Interviewer: The target is bacterial heat shock protein 15: MSTSEITDDNETRIDKWLWAARFFKTRSLAAAAVKGGKVRVNGDRAKPSRLVKILDQLYIKRGDFSFDISIIAIAEKRVSARQAKLLYTETDKSIRQREKLTETIRIERKAAAQYGGRPDKQGRRNLMKLQGKV

The starting nanobody, numbered sequentially along its chain, is: QVQLVESGGGLVQAGGSLRLSCAASGYTSGIDFIGWYRQAPGKERELVAGIRIKRGKTYYADSVKGRFTISRDNAKNTVYLQMNSLKPEDTAVYYCAAHSGGYPNSTYWGQGTQVTVSS

The predicted pose of the binder on its target:
């Protein structure tokens, strides 16, 4: 008995597919994201009930991150994280842009941790001396 | 480890035909889906045709449906893309890619073959 199947079915609803592919934790969140304009199908806005098929291109905005993908398989139920990567392929540009953003966030968190309080007065005064302002 | 070699590209007049080949070698048993992608200058690589290896089911982007046919010769580990009624808009580098469902998940790419369609 199969419970978590990747299929060659022709079409499924976009909100179901997004949930099955683990882009959103619940089907309700997927539907809300589609309704809110966070998802485009072949360049166009869609309703949560829009049918999608293999080779459709999706643009998905999830918070500050975006994904530009092509569907290569259909799933009717939520699959494991490993299986989810079998359902689509992502553009190199999309991957690189997301990796760049992730690294930017990591750098900002590192800087915040280094300055766990305010900069000391000595550091500011030394900088002013280097710039010739005092 | 899978190696893919595309061939069959070239220069052709609009309305003409070309047949691309993608020969696969190495450890191919885990390959689940083979796709033909194309990349025109200044554009993102796009998936235009695909074939599910075990069931043989084929898929096409709307822009090529009715003109392109993907097929496979299992005995030769080769996938073909028959391109008919070619248009200048089909000009691109064409890549085949093999999508593995094995561990780890991997996509293997050929080096591409140029298709140029003159008006």
């Amino acid at each position: 008995m199969s419970t978590s199947e990747i299929t060659d079915d022709n079409e499924t609803r976009i909100d179901k597919w997004l949930w099955a592919a683990r882009f959103f934790k619940t089907r309700s969140l997927a539907a809300a994201a589609v309704k809110g304009g966070k998802v485009r199908v072949n360049g166009d806005r869609a309703k949560p009930s829009r049918l999608v098929k293999i080779l459709d291109q999706l643009y998905i905005k999830r918070g500050d991150f975006s994904f530009d993908i092509s569907i290569i398989a259909i799933a009717e139920k939520r699959v494991s994280a490993r299986q989810a990567k079998l359902l689509y392929t992502e553009t190199d540009k999309s991957i690189r842009q997301r990796e760049k953003l992730t690294e930017t966030i990591r750098i900002e968190r590192k800087a915040a941790a280094q300055y766990g309080g305010r900069p000391d007065k000595q550091g500011r005064r030394n900088l002013m001396k280097l710039q010739g302002k005092v | 480890q899978v190696q893919l070699v595309e061939s069959g590209g070239g220069l052709v007049q609009a309305g003409g035909s070309l047949r691309l080949s993608c020969a696969a070698s190495g450890y191919t048993s885990g390959i689940d889906f083979i796709g033909w992608y194309r990349q025109a200058p200044g554009k993102e690589r796009e998936l235009v045709a695909g074939i599910r290896i075990k069931r043989g089911k084929t898929y096409y982007a709307d822009s090529v449906k009715g003109r392109f046919t993907i097929s496979r010769d299992n005995a030769k580990n080769t996938v073909y893309l028959q391109m008919n009624s070619l248009k200048p808009e089909d000009t691109a580098v064409y890549y085949c890619a093999a999508h593995s469902g094995g561990y780890p998940n991997s996509t293997y790419w050929g080096q591409g073959t140029q298709v140029t369609v003159s008006s």

Designer: Every structure and outcome here reflects a computed prediction of the interface, not a laboratory measurement.

Interviewer: The first step is K57->T + Y59->L + Y103->V. What happens?

Designer: The binder's K57 grazes target D8, its Y59 rests against target D8, I54 and L55, and its Y103 lies on target R82. The modelled interface deteriorates sharply. No reliable pose emerges, so the contacts cannot say which swap is responsible.

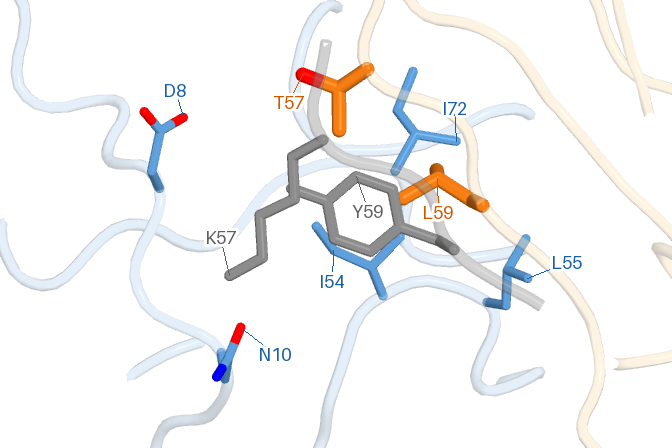
Y59->L and K57->T are shown near target D8, I54 and L55, with old side chains gray, new ones orange and target residues blue. Dashes in these pictures mark polar contacts in a single prediction; some don't hold up in repeat predictions, and the text doesn't count them.

Interviewer: What about R52->V + Y59->M + N105->E?

Designer: Besides Y59, this replaces binder R52, which salt-bridges target D8 and hydrogen-bonds to target I72's backbone, and binder N105, which bonds to target R82's backbone. It scores far below the start, with no dependable placement. Losing the charge pair may contribute.

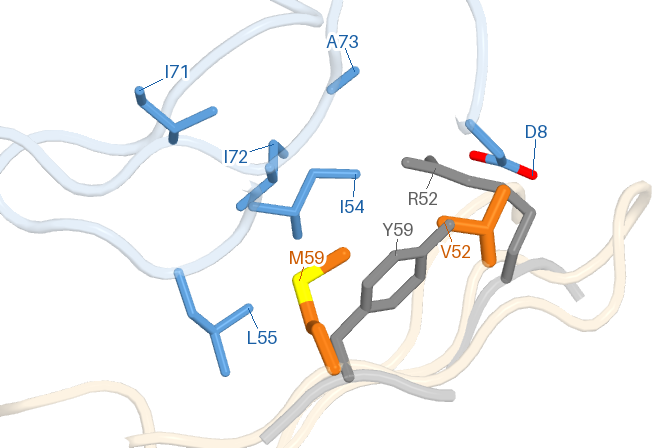
Y59->M and R52->V are laid onto the earlier pose beside target D8, I54 and I72.

Interviewer: And R52->M + R55->S + N105->G?

Designer: The binder's R52 and N105 go again, along with its R55, which only brushes target D8. This is expected to be a much weaker binder, and its pose is uncertain. Methionine is long but lacks the charge that D8 probably favors.

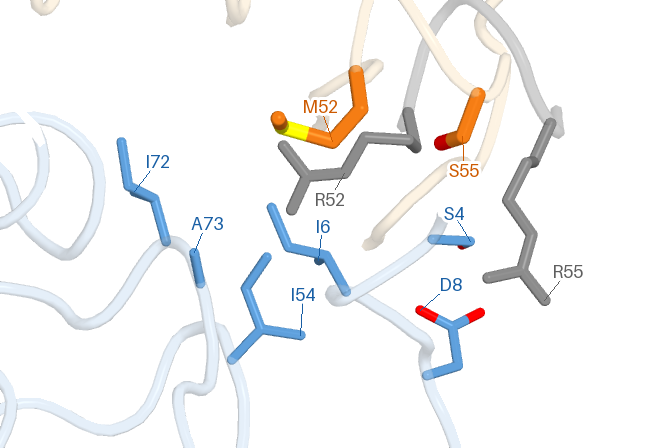
R52->M and R55->S appear with target D8, I54 and I72.

Interviewer: How does R52->S + Y103->S + N105->R fare?

Designer: The old residues hold target D8 from CDR2 and target R82 from CDR3. The modelled interface deteriorates badly, leaving no clear pose. Disturbing both loops at once may be too much.

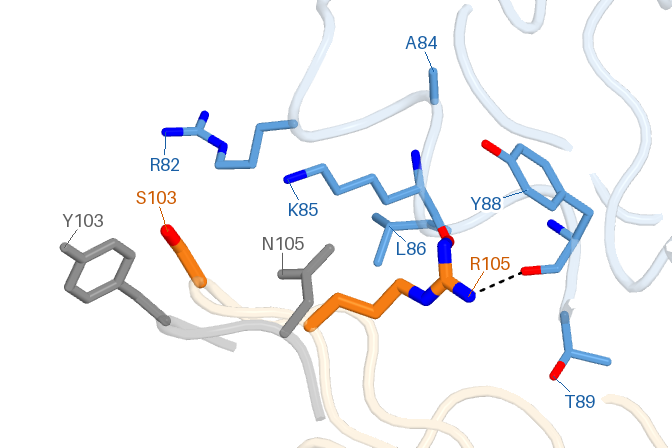
N105->R and Y103->S are drawn with target R82, K85 and L86.

Interviewer: What comes of G50->V + H99->Y + Y103->T?

Designer: Binder G50 just reaches target L55, while binder H99 and Y103 lean on target I72 and R82 respectively. The variant scores far below the start and cannot be placed reliably. Extra bulk at 50 or 99 might crowd the interface.

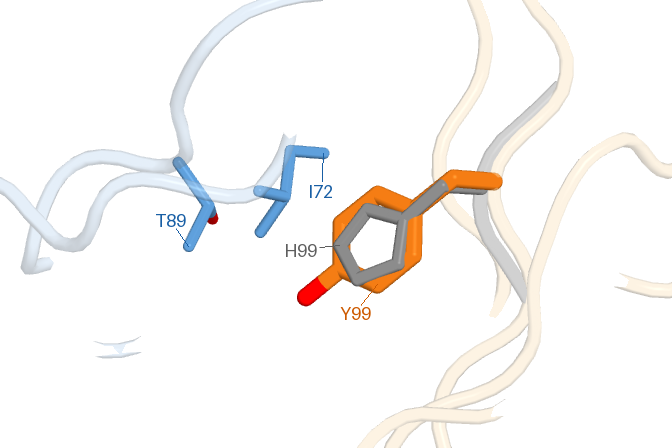
H99->Y is overlaid on the earlier pose near target I72 and T89.

Interviewer: And R52->L + R55->P + Y59->R?

Designer: All three old residues meet target D8, though binder R55 does so only faintly. A much weaker binder is expected. There is no trustworthy pose, but removing both the salt bridge and the aromatic ring is a plausible cause.

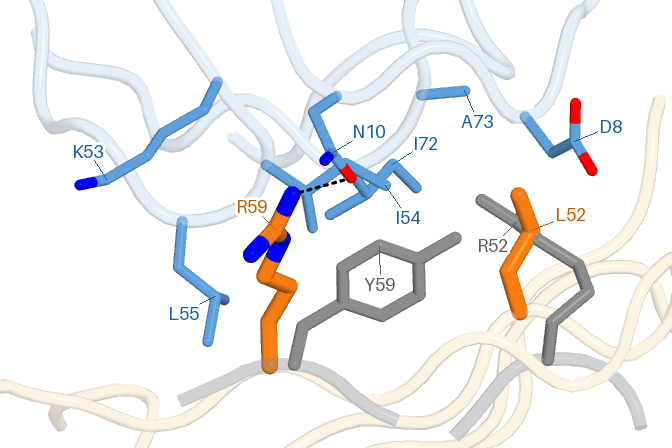
Y59->R and R52->L are shown with target D8, I54 and L55.

Interviewer: What does G50->L + Y59->E + S100->T do?

Designer: Binder G50 and Y59 border target L55, and binder S100 skims target L86. The modelled interface deteriorates steeply, with no settled pose. Glutamate probably makes a poor cover for the target's hydrophobic I54 and L55.

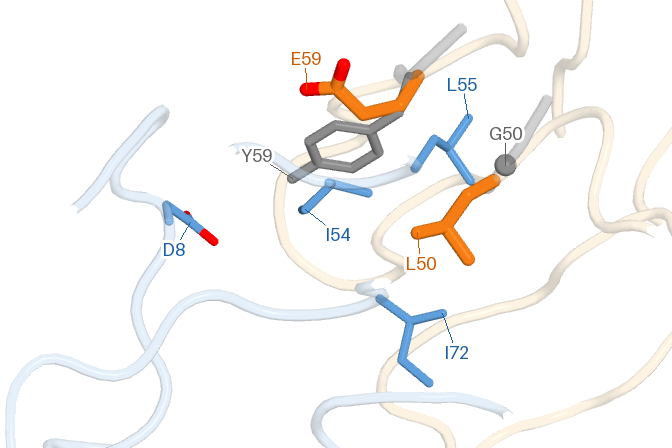
Y59->E and G50->L appear beside target D8, I54 and L55.

Interviewer: How about Y59->V + G101->W + N105->E?

Designer: This replaces the ring over target I54 and L55, a glycine grazing target L86, and the asparagine bonded to target R82's backbone. It scores far below the start, which remains the current lead. Without a credible pose, crowding by tryptophan is only a guess.

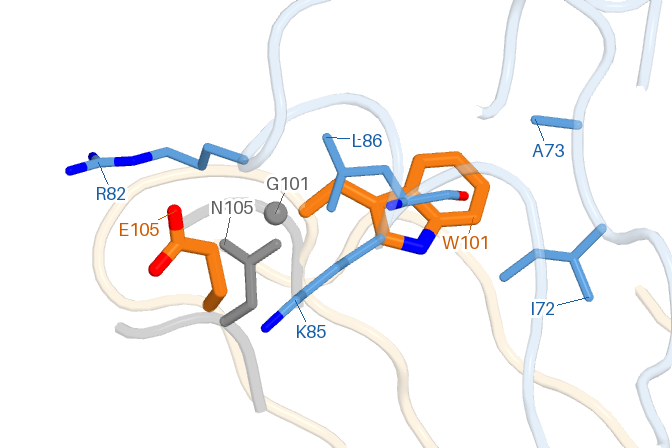
G101->W and N105->E are laid onto the earlier pose by target R82, K85 and L86.

Interviewer: And R55->S + Y103->E + N105->L?

Designer: Binder R55 brushes target D8, while binder Y103 and N105 both engage target R82. The modelled interface improves, and this becomes the current lead.

The new S55 hydrogen-bonds to target D8, E103 forms a salt bridge with target R82, and L105 nestles against target R82, K85 and L86. Binder K57 also settles onto target D8, and binder G102 gains a backbone hydrogen bond with target R82. Leucine likely suits this helix because arginine and lysine have hydrocarbon stems beneath their charges, though no single swap can take the credit.

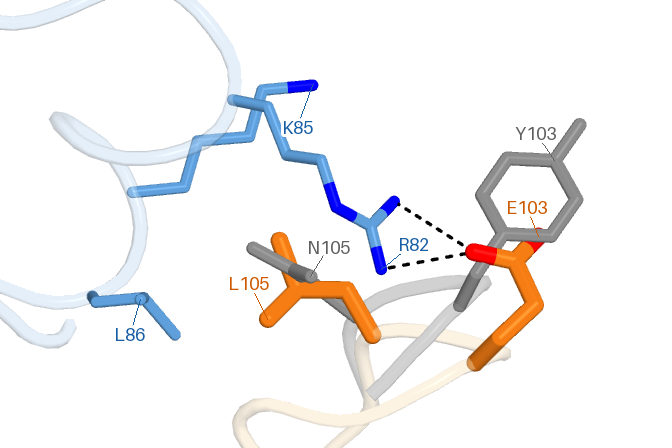
N105->L and Y103->E are drawn against target R82, K85 and L86.

Interviewer: From that lead, what about Y59->F + G102->P + L105->Y?

Designer: Binder Y59 now hydrogen-bonds to target D8 while covering target I54 and L55, and binder G102 and L105 hold the helix. The variant scores about level, so the lead stays. Phenylalanine touches the same target residues as tyrosine, proline makes no lasting contact, and the new Y105 only skims target L86. This suggests that the ring at 59 matters more than its hydroxyl.

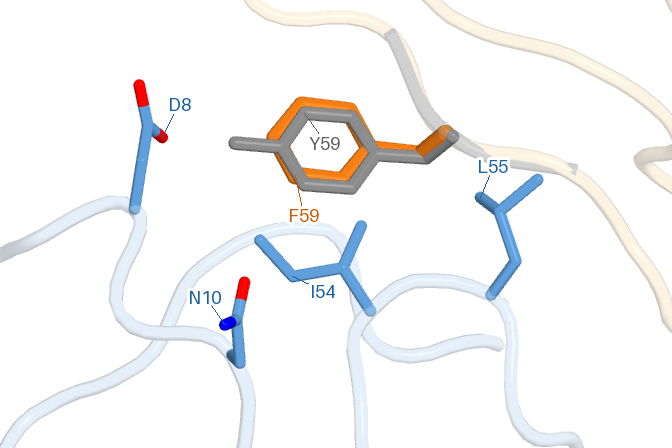
Y59->F is shown with target D8, I54 and L55.

Interviewer: What happens with R52->N + G101->Q + G102->L?

Designer: Binder R52 pairs with target D8, binder G101 grazes target R82 and L86, and its neighbor bonds to that R82. This is expected to bind far more weakly than the current lead. The pose is unresolved, and the missing arginine is again a suspect.

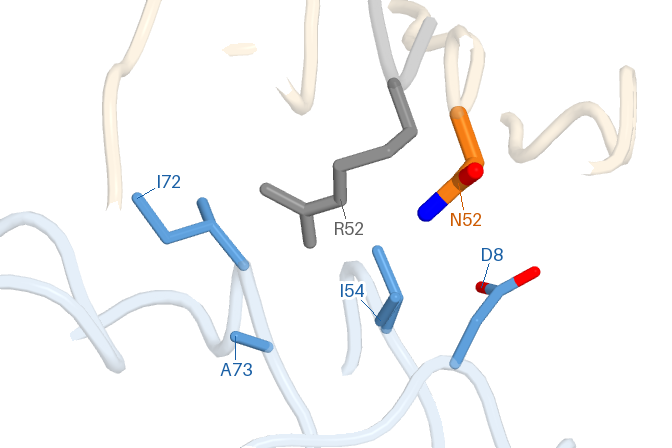
R52->N appears with target D8, I54 and I72.

Interviewer: And S55->N + Y59->E + G101->H?

Designer: Binder S55 and Y59 both hydrogen-bond to target D8, and binder G101 lightly meets the helix. The modelled interface deteriorates greatly, and the nanobody sits differently. Its N55 has no stable partner, its E59 bonds to target S70, and its H101 lies against target N10. The original arrangement apparently cannot absorb these swaps together.

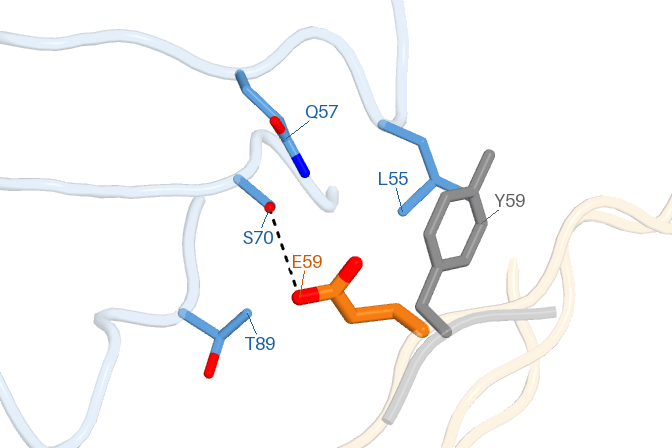
Y59->E is shown near target L55, Q57 and S70, with the old binder laid onto the new pose.

Interviewer: How does R52->G + Y59->D + E103->L fare?

Designer: The old residues supply salt bridges to target D8 and R82 and the ring over target I54 and L55. The variant scores far below the current lead. In an altered pose, its G52 grazes target L55, its D59 touches that leucine and bonds to target Q57, and its L103 brushes target K77, V79 and Q83. These contacts seem poor compensation for the lost charge pairs.

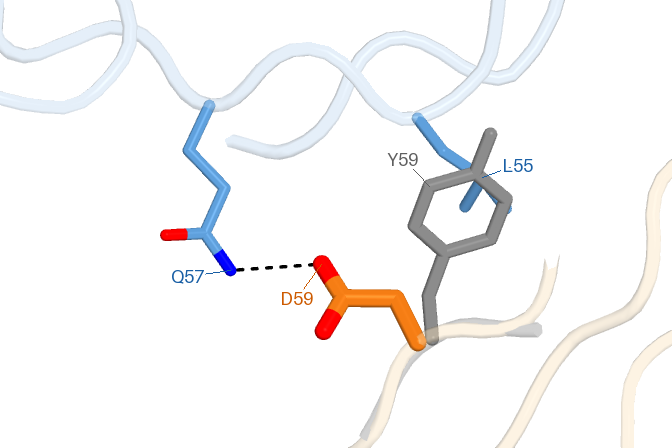
Y59->D appears by target L55 and Q57, with the old binder superimposed on the new pose.

Interviewer: What about D32->Y + G101->A + G102->D?

Designer: Binder D32, in CDR1, has no consistent contact, binder G101 skims target R82 and L86, and binder G102 bonds to that R82. This scores above the current lead and replaces it.

The new Y32 lies against target I72 and L86 and hydrogen-bonds to the latter's backbone. Binder A101 also presses on L86, while binder D102 has no steady partner. Elsewhere, binder E44 gains a bond to target K93's backbone, and binder R52 and E103 settle against target I54 and R82 respectively. Target D8 loses its packing with binder K57 and a hydrogen bond from binder Y59. Fuller burial of the hydrophobic target residues may explain the net gain, but the swaps are not separated.

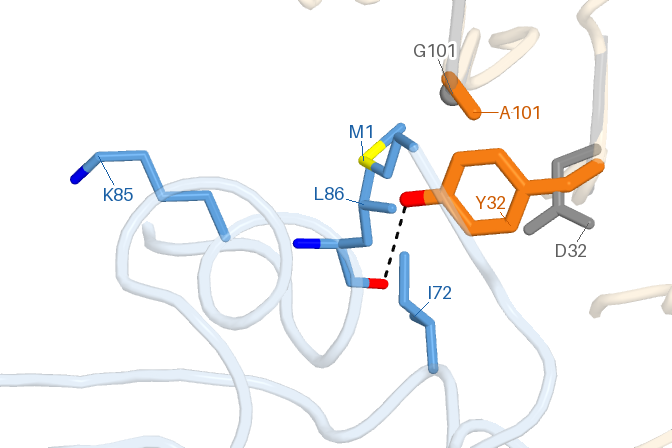
G101->A and D32->Y are drawn with target I72, K85 and L86.

Interviewer: And K57->R + T58->A + S106->T?

Designer: Binder K57 just reaches target D8, and the other two make no sustained contact. The modelled interface is essentially unchanged, so the lead stands. The arginine merely brushes target D8, D9 and N10, and the other new residues stay unengaged, suggesting that these positions are peripheral.

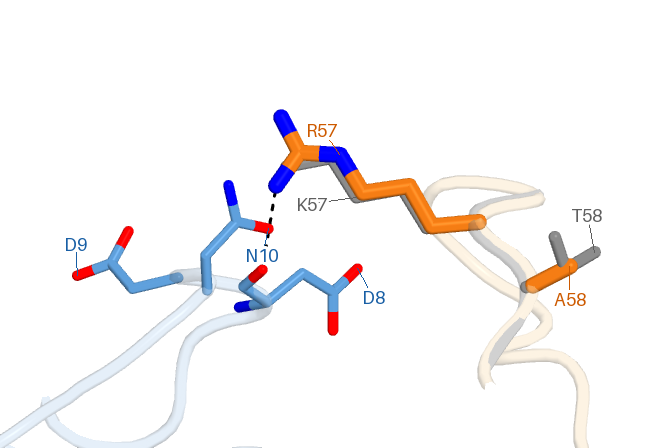
K57->R and T58->A are shown near target D8, D9 and N10.

Interviewer: What does Y32->I + S55->K + L105->N do?

Designer: Binder Y32 spans target I72 and L86, binder S55 bonds to target D8, and binder L105 covers the helix. A weaker binder than the current lead is expected. Isoleucine keeps only the packing against target L86, lysine scarcely reaches target D8, and asparagine trades broad packing for a bond to target R82's backbone. Binder L47 also leaves target S70. These losses probably add up.

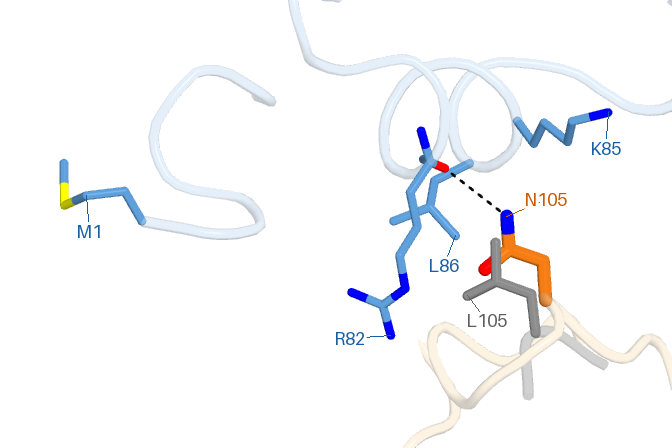
L105->N appears with target R82, K85 and L86.

Interviewer: Which design is best overall?

Designer: The one carrying D32->Y + R55->S + G101->A + G102->D + Y103->E + N105->L, which scores far above the start: QVQLVESGGGLVQAGGSLRLSCAASGYTSGIYFIGWYRQAPGKERELVAGIRIKSGKTYYADSVKGRFTISRDNAKNTVYLQMNSLKPEDTAVYYCAAHSADEPLSTYWGQGTQVTVSS

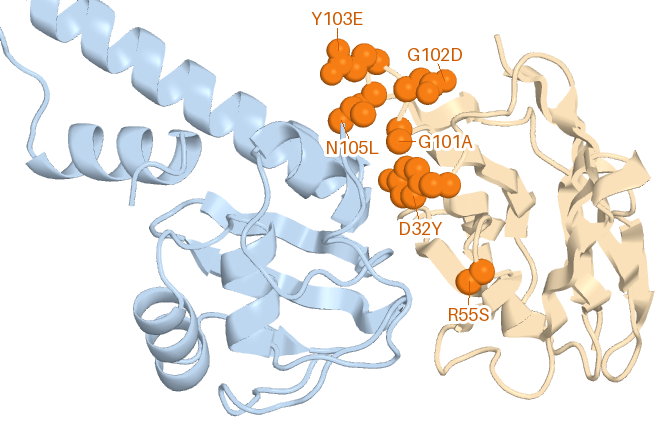
The whole final complex shows the target in pale blue, the binder in pale orange and side chains differing from the start as orange spheres.

Interviewer: What does this target want from a binder?

Designer: Around target D8, I54 and L55, the predictions favor arginine at binder position 52, a small hydrogen-bonding residue at 55 and an aromatic ring at 59. For target I72 and L86, they favor binder Y32 and a compact A101, alongside the retained F33 and H99. At target R82 and its helix, they favor glutamate at binder 103 and leucine at 105, where tyrosine also seems tolerated. The unchanged framework contributes too, with its Y37, E44, R45 and L47 meeting target T89, K93, D92 and L55 respectively.

The predictions discourage replacing binder R52, losing the ring at 59, or adding bulk at 50 or, beyond alanine, at 101. Because every step combines swaps, each preference remains an inference.